Design review of a minibinder against a Parvularcula fasciclin domain-containing protein

Target sequence, possibly one domain of the protein: MTPFRLLFASLLALGVAACGGSSDEASDAAQAGVAEEPAEEQLASTLLEIIQSEARFSTLAAALDAADLETTFDTEGPLTLFAPSNDAFGSLPTGFSVDVLTAPENQALLQQILAYHVLGERVTSSDITGQQTEVPTVGGPMLRIDASGEIVIIGSEPATALVVVPDIEARNGVIHIIDGVLLPPAE

Starting binder, 64 residues: MNYKEFLEIKREYDLTDEEFERIGEALKEKMKEKGISEEKAIEYFNAAAQMAAERKRKKKLKKQ

Predicted complex (target, then binder):
Amino acid sequence: MTPFRLLFASLLALGVAACGGSSDEASDAAQAGVAEEPAEEQLASTLLEIIQSEARFSTLAAALDAADLETTFDTEGPLTLFAPSNDAFGSLPTGFSVDVLTAPENQALLQQILAYHVLGERVTSSDITGQQTEVPTVGGPMLRIDASGEIVIIGSEPATALVVVPDIEARNGVIHIIDGVLLPPAE
Amino acid sequence: MNYKEFLEIKREYDLTDEEFERIGEALKEKMKEKGISEEKAIEYFNAAAQMAAERKRKKKLKKQ
């Protein structure tokens, strides 16, 4: 790491007398070229649109359809969704496979499970960093959030999940991607 | 597993050496505890680095 040495500069700088180059300030403001891209940049996707557009959420999208909850994630808010990825659904215990949960006879159970992933307020990583807290879910039971360590942990033993991608912004809320499916307490 | 990807995240979030090591140690513990594959380690590291950057940003704003 070598600092540049200052060269001795022979300064032959001469102010050139500006003849014929002077201009009075014109008060006419130059119109800055404004690109007309208002709709695309100003419209954020809804929670539903994000879930339906990304392959990593295909299982969750099917679950929302089976639970008849799509309108909720398209129109209601602000919401926070702890969204399990497809791999997260692979960790479900025996008897809770996605094929079983999405069967029509289990719609009420699926609704209870999915509602446990949803908070009725916007909760970002900034709101929770450094804290251990419990928040009510849309399903009713409290959800434990432990952001006191380096890795954010959602839920309570034996069914905890880690946050894999925090703070995905949607028009009507926030998504945090998690690596497991949260199960409401049996009580 | 590509150590280069972890260093890219370190640079992206401007992590100090201490933060980088602390996150790596926490991740190593969780990988053992939950059986997380090495292929997925980079995702978890990125999430933790993002949280660390957010804590640093809040501390800096508070100082101003």
């Amino acid at each position: 790491m070598t600092p540049f040495r200052l060269l001795f500069a022979s300064l032959l700088a001469l102010g050139v007398a500006a003849c014929g180059g002077s201009s009075d300030e014109a008060s006419d403001a130059a119109q800055a070229g404004v690109a007309e891209e208002p709709a695309e940049e100003q419209l954020a996707s809804t929670l539903l649109e994000i879930i339906q557009s990304e392959a990593r959420f295909s299982t969750l999208a099917a679950a929302l359809d089976a639970a008849d909850l799509e309108t909720t994630f398209d129109t209601e808010g602000p919401l926070t969704l702890f969204a399990p990825s497809n791999d997260a659904f692979g960790s479900l215990p025996t008897g809770f496979s996605v094929d079983v949960l999405t069967a029509p006879e289990n719609q009420a159970l699926l609704q209870q499970i999915l509602a446990y992933h949803v908070l009725g307020e916007r909760v970002t990583s900034s709101d929770i960093t450094g804290q251990q807290t419990e928040v009510p879910t849309v399903g009713g039971p409290m959800l434990r959030i432990d952001a006191s360590g380096e890795i954010v942990i959602i839920g309570s033993e034996p069914a905890t999940a880690l946050v894999v991608v925090p703070d995905i912004e949607a028009r009507n809320g926030v998504i945090h991607i998690i690596d497991g499916v949260l199960l409401p307490p049996a009580e | 597993m590509n150590y280069k990807e972890f260093l890219e995240i370190k640079r992206e979030y401007d992590l100090t050496d201490e933060e980088f090591e602390r996150i790596g140690e926490a991740l190593k513990e969780k990988m053992k505890e939950k059986g997380i594959s090495e292929e997925k380690a980079i995702e978890y590291f990125n999430a933790a680095a993002q949280m660390a950057a957010e804590r640093k940003r809040k501390k800096k704003l508070k100082k101003q």

The site on the target was mostly loop. Ile151, Val152, Leu162, Val164 and Pro166 offered nonpolar surface, Asp87, Glu150 and Asp179 supplied negative charge, and Ser125, Ser126 and Thr129 lay to one side. The binder met this surface with its second and third helices. All structures and binding effects here are computed predictions, not experimental measurements. Each candidate was compared with the template, the best design up to that point.

The first candidate carried Tyr44Arg. The binder's Tyr44, in helix 3, packed against the target's Leu162, Val164 and Asp179 and hydrogen-bonded to Asp179. The candidate ranked worse and was dropped. It had no reliable pose, probably because a flexible, charged chain could not replace a ring on nonpolar surface, even with an acid nearby.

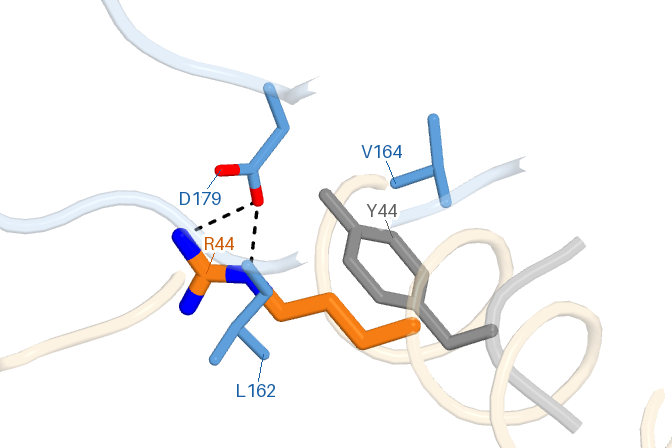
Tyr44Arg near target Leu162, Val164 and Asp179, with the old side chain gray, the new one orange and target residues blue. Dashes in these pictures mark polar contacts in a single prediction; the text follows the consensus of the predictions, so the two can differ.

Lys34Arg changed a helix 2 residue that hydrogen-bonded to the backbone of target Thr160 and lay against Leu162. This candidate outperformed the template in silico and replaced it. Arginine kept those contacts, adding a further hydrogen bond to Thr160 and a salt bridge to Asp179. Its broad guanidinium group likely reached several partners more easily than lysine's amine.

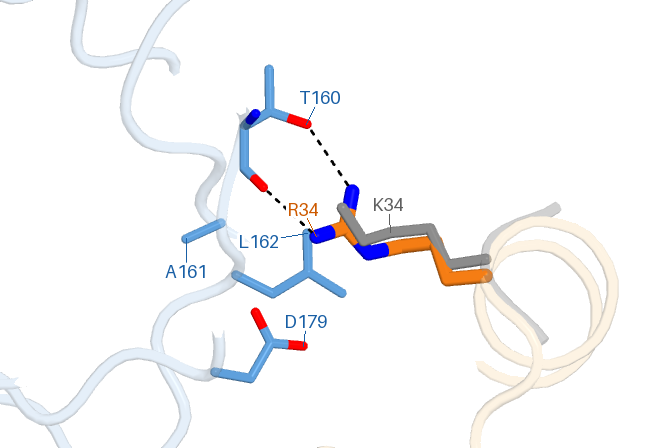
Lys34Arg with target Thr160, Ala161, Leu162 and Asp179.

Lys30Arg made the same exchange one turn earlier, where lysine rested on the target's Ile151 and Leu162. Predicted binding was weaker, and the template stood. No dependable pose emerged. The partners here were nonpolar, so a bulkier charged head probably had little to gain.

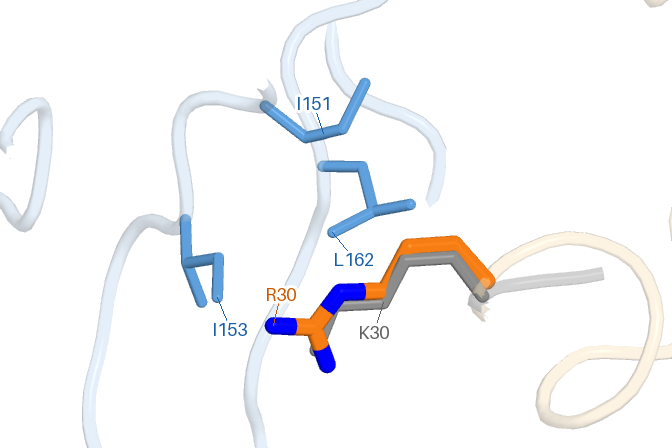
Lys30Arg with target Ile151, Ile153 and Leu162.

Ala26Ser and Arg34Tyr came together in helix 2. Ala26 touched the target's Glu150, while Arg34 engaged Thr160, Leu162 and Asp179. The pair was inferior by the score and was set aside. Its placement was uncertain. Losing arginine's polar contacts was a plausible cause, although the serine could also have contributed.

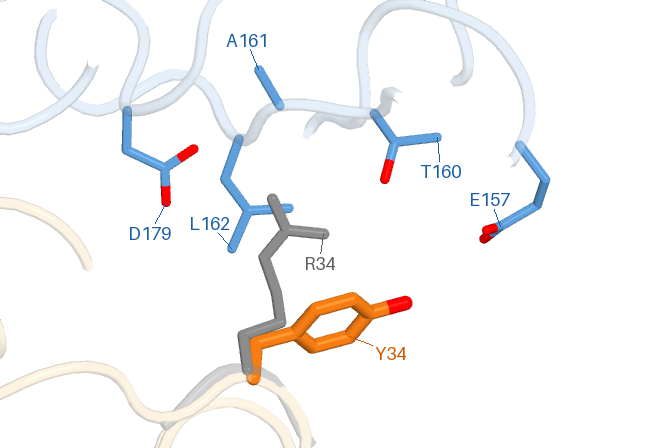
Arg34Tyr overlaid on the template's pose, with target Glu157, Thr160, Ala161, Leu162 and Asp179.

The next candidate combined Ile23Leu, Arg34Tyr and Lys58Tyr. Ile23 only grazed the target's Glu150, Arg34 held the same partners, and Lys58, in helix 3, lay against Thr129. It ranked far worse and was discarded. With no trustworthy pose, blame could not be divided, though tyrosine at 34 was again a suspect.

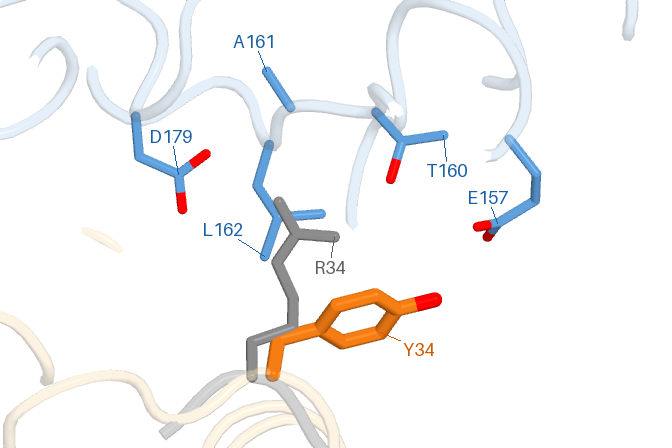
Arg34Tyr laid onto the template's pose beside target Glu157, Thr160, Ala161, Leu162 and Asp179.

Lys30Met, Ala47Val and Glu54Asn altered residues that touched, respectively, the target's Ile151 and Leu162, its Val164, and its Ser126 and Thr129. The combination was predicted to bind much more weakly and was not kept. The model could not place it convincingly. A branched valine may have crowded the space alanine filled, but that mutation was never isolated.

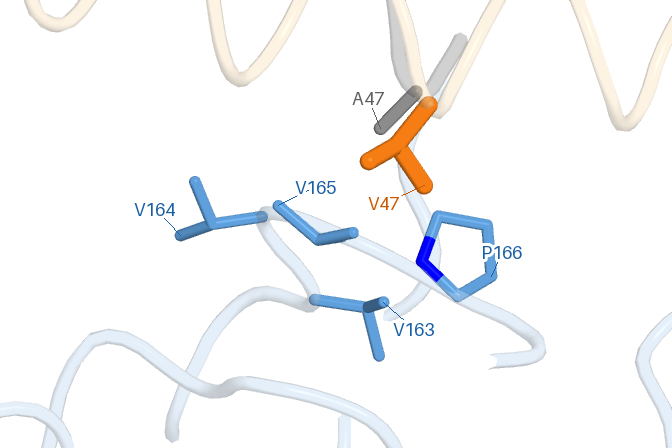
Ala47Val overlaid on the template's pose, with target Val163, Val164, Val165 and Pro166.

Arg22Phe, Glu43Gln and Arg55Asp followed. Both binder arginines formed salt bridges with the target's Glu150, Arg55 also hydrogen-bonded to the Gly149 backbone, and Glu43 packed on Val164. This candidate underperformed badly in silico and was dropped. It lacked a reliable pose. Removing both positive charges and putting an acid near Glu150 probably turned attraction into repulsion.

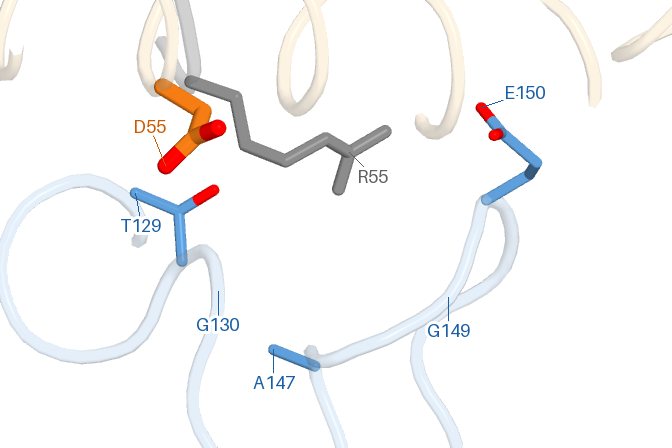
Arg55Asp overlaid on the template's pose, with target Thr129, Gly130, Ala147, Gly149 and Glu150.

Another candidate joined Tyr13Phe, Lys30Ile and Lys60Arg. Only Lys30 had steady target contacts, with Ile151 and Leu162. The ranking was essentially unchanged, so the template stayed. Ile30 touched just Leu162, and the other new residues had no lasting partners. Position 30 apparently could do without a charge.

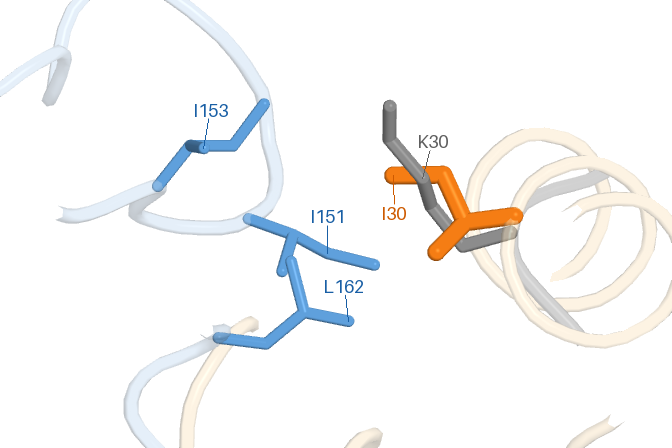
Lys30Ile with target Ile151, Ile153 and Leu162.

Lys58Phe replaced the lysine lying against target Thr129. It ranked worse and was not adopted. The ring merely brushed Ser126 and Thr129. Elsewhere, binder Glu54 lost its packing on Ser126, while Ile23 gained packing on Glu150. A rigid aromatic group seemed a poor fit for this polar edge.

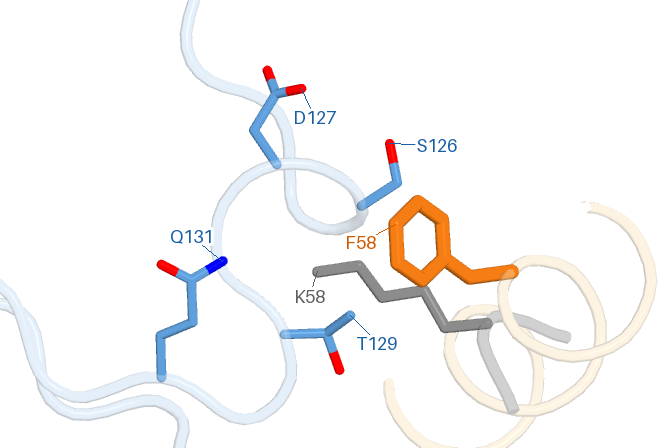
Lys58Phe with target Ser126, Asp127, Thr129 and Gln131.

Lys30Arg, Glu43Asn and Lys58Arg were then combined. The old residues packed on the target's Ile151 and Leu162, Val164, and Thr129, respectively. Predicted binding was far weaker, and the template remained. No pose was credible. Arginine at 30 had already hurt alone, and the larger loss suggested an added cost from one or both companions.

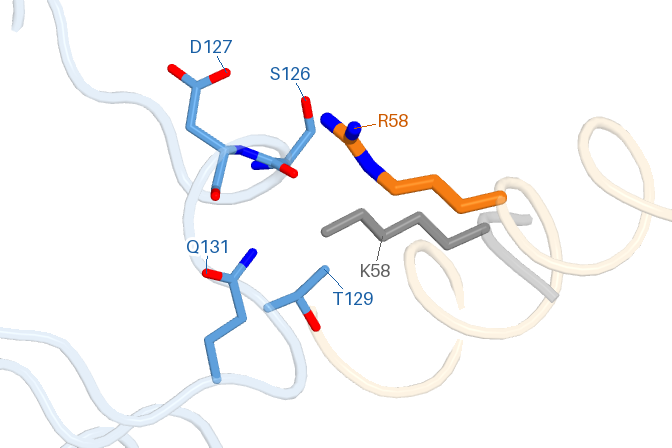
Lys58Arg overlaid on the template's pose, with target Ser126, Asp127, Thr129 and Gln131.

Arg55Lys changed the residue that bonded to the target's Gly149 backbone and paired with Glu150. The candidate ranked about level and was not carried forward. Lysine lost both interactions and only skimmed Thr129. Those bonds therefore seemed dispensable, perhaps because the positive charge remained and binder Arg22 could still serve Glu150.

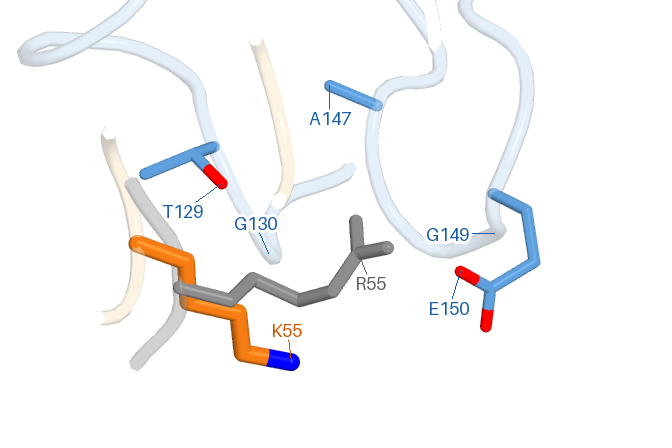
Arg55Lys with target Thr129, Gly130, Ala147, Gly149 and Glu150.

Lys30Ile was next paired with Lys40Tyr and Glu43Phe. Lys30 touched the target's Ile151 and Leu162, Lys40 formed a salt bridge with Asp87, and Glu43 lay on Val164. The set was markedly inferior by the score and was discarded. Its pose was unresolved. Since Ile30 had been tolerated earlier, suspicion fell on the aromatic substitutions, which added bulk and removed the charge facing Asp87.

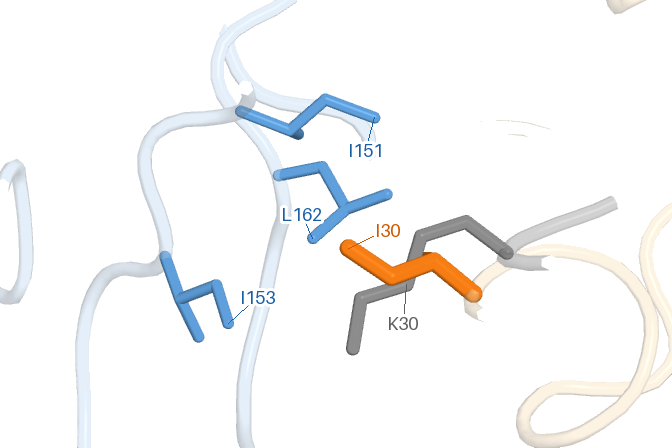
Lys30Ile beside target Ile151, Ile153 and Leu162.

Glu5Asp and Glu54Val came together. Glu5, in helix 1, had no steady target contact, while Glu54 packed on Ser126 and Thr129. The candidate was predicted to bind much more tightly and became the template. Val54 kept those partners and added Ser125, whereas Asp5 still made no regular contact. Valine was the likelier contributor, plausibly fitting snugly while removing an acid from beside an acidic target, but it was not tested alone.

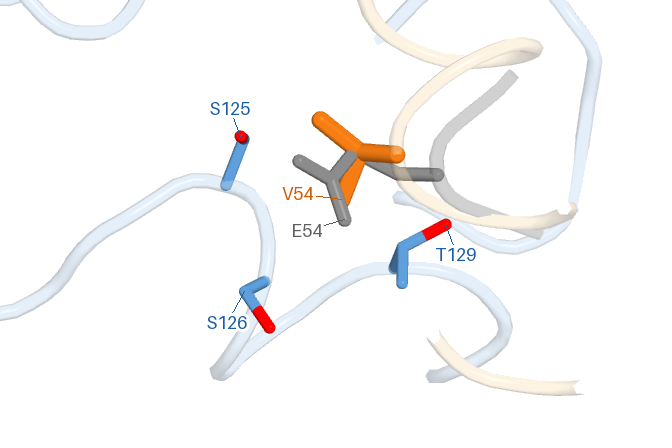
Glu54Val with target Ser125, Ser126 and Thr129.

Lys30Ser and Tyr44Met changed the lysine on target Ile151 and Leu162 and the tyrosine on Leu162, Val164 and Asp179. The pair ranked far worse and was dropped. It could not be placed with confidence. Serine probably covered too little nonpolar surface, and methionine offered neither a ring nor a hydroxyl for Asp179; either could have mattered.

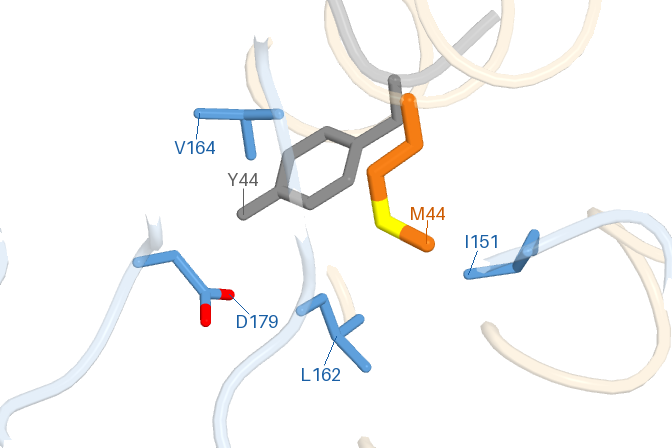
Tyr44Met with target Ile151, Leu162, Val164 and Asp179.

Met1Gln, Glu12Lys and Lys30Ile formed the next candidate. Of these, only Lys30 consistently touched the target, at Ile151 and Leu162. Predicted binding was stronger, and all three mutations entered the template. Ile30 touched its partners lightly, and Gln1 and Lys12 had none. However, binder Tyr44 and Ala47 gained packing on Ile151, and Ala48 on Glu150, while Arg34 lost its salt bridge to Asp179. Helix 3 may have settled closer, but Ile30 had shown no benefit earlier and could not take sole credit.

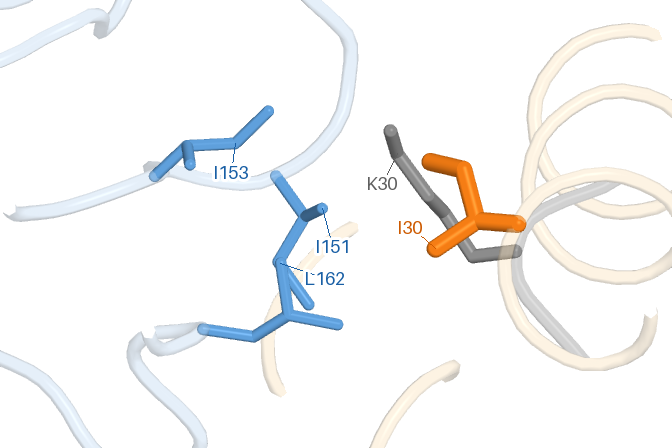
Lys30Ile shown with target Ile151, Ile153 and Leu162.

Arg22Lys, Arg55Tyr and Lys58His were tried together. Both arginines paired with the target's Glu150, Arg55 also contacted Thr129 and the Gly149 backbone, and Lys58 now hydrogen-bonded to the Ser126 backbone. The candidate underperformed by a wide margin in silico and was not kept. No reliable pose was found. Trading positive side chains for largely neutral rings may have been costly, though the individual effects were unknown.

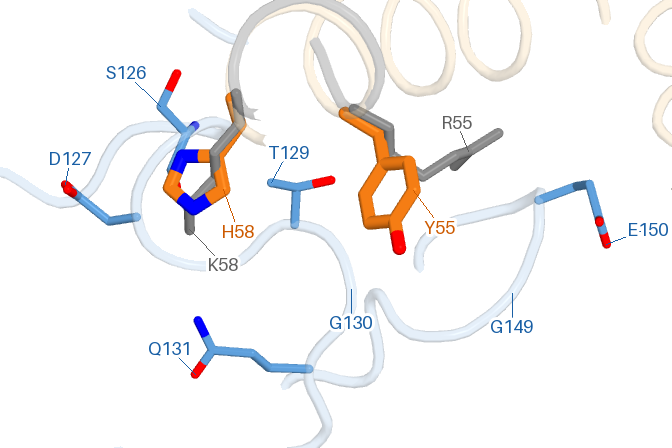
Arg55Tyr and Lys58His with target Ser126, Asp127, Thr129, Gly130, Gln131, Gly149 and Glu150.

Glu38Pro altered a helix 3 residue with no steady target contact. Predicted binding hardly changed, and the template stood. Proline had no partner either. It was probably tolerated because it sat near the start of the helix, where its missing backbone hydrogen matters little.

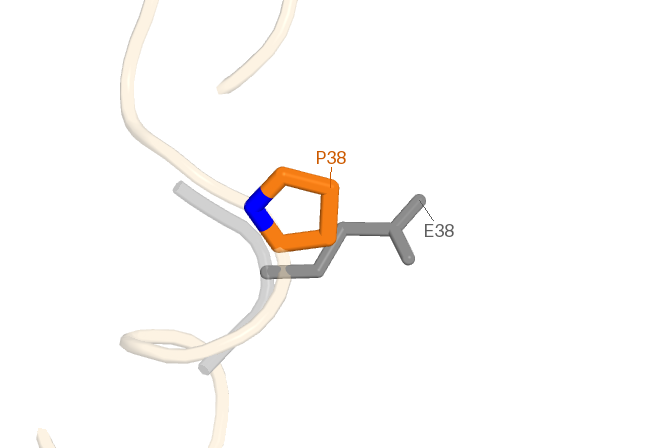
Glu38Pro, with no target residue close enough to draw.

Asn2Ser, Ile42Leu and Lys63Asn changed the binder's N-terminal loop and helix 3, all at positions without steady target contact. The candidate was superior by the score and became the template. The new residues made no lasting contacts either, so the interface did not explain the gain.

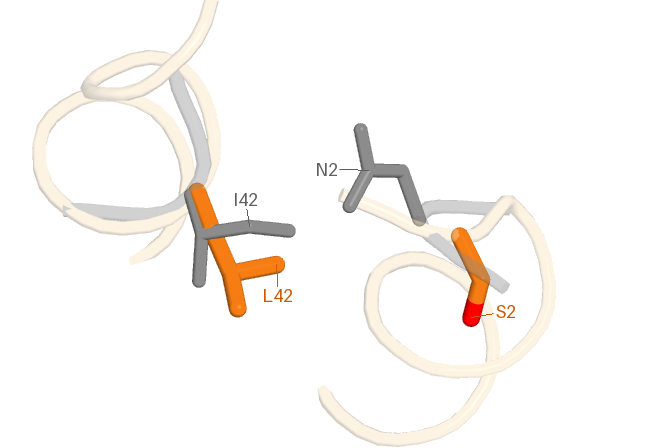
Asn2Ser and Ile42Leu, with no target residue near enough to show.

That candidate was the best overall, ranking far better than the start with a confidently predicted interface. It carried Met1Gln, Asn2Ser, Glu5Asp, Glu12Lys, Lys30Ile, Lys34Arg, Ile42Leu, Glu54Val and Lys63Asn.

Final sequence: QSYKDFLEIKRKYDLTDEEFERIGEALKEIMKERGISEEKALEYFNAAAQMAAVRKRKKKLKNQ

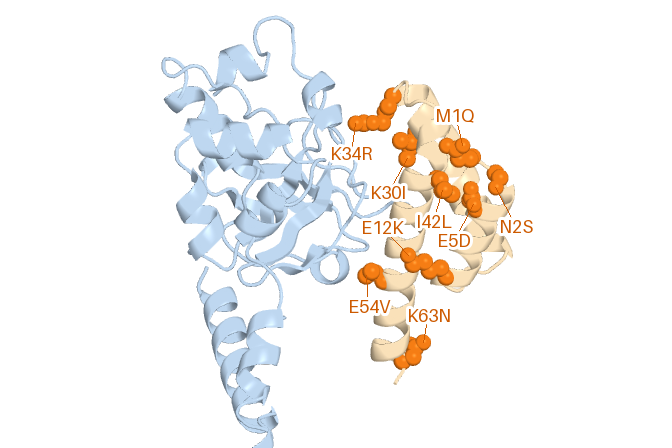
The final complex, with the target pale blue, the binder pale orange and side chains that differ from the start as orange spheres.

For this target, the predictions favored a nonpolar core bordered by positive charge. In the binder, Tyr44 covered the target's Ile151, Leu162 and Val164 while hydrogen-bonding to Asp179. Leu27, Ile30, Ala47 and Met51 extended the packing, with Glu43 on Val164 and Gln50 on Pro166. Position 30 accepted lysine or isoleucine, and compact valine at 54 appeared to suit Ser125, Ser126 and Thr129. At the border, the models favored arginine at 34 for Thr160, the only gain traced to a single mutation. They also supported keeping Arg22 and a positive residue at 55 by Glu150, Lys40 by Asp87, and Lys58 by Ser126, although the evidence for 22 and 40 came only from combined mutations. The clearest things to avoid were arginine at 30 or 44 and phenylalanine at 58. Less certainly, the predictions disfavored aromatic rings at the other charged border positions, a larger residue at 47 and an acid facing Glu150.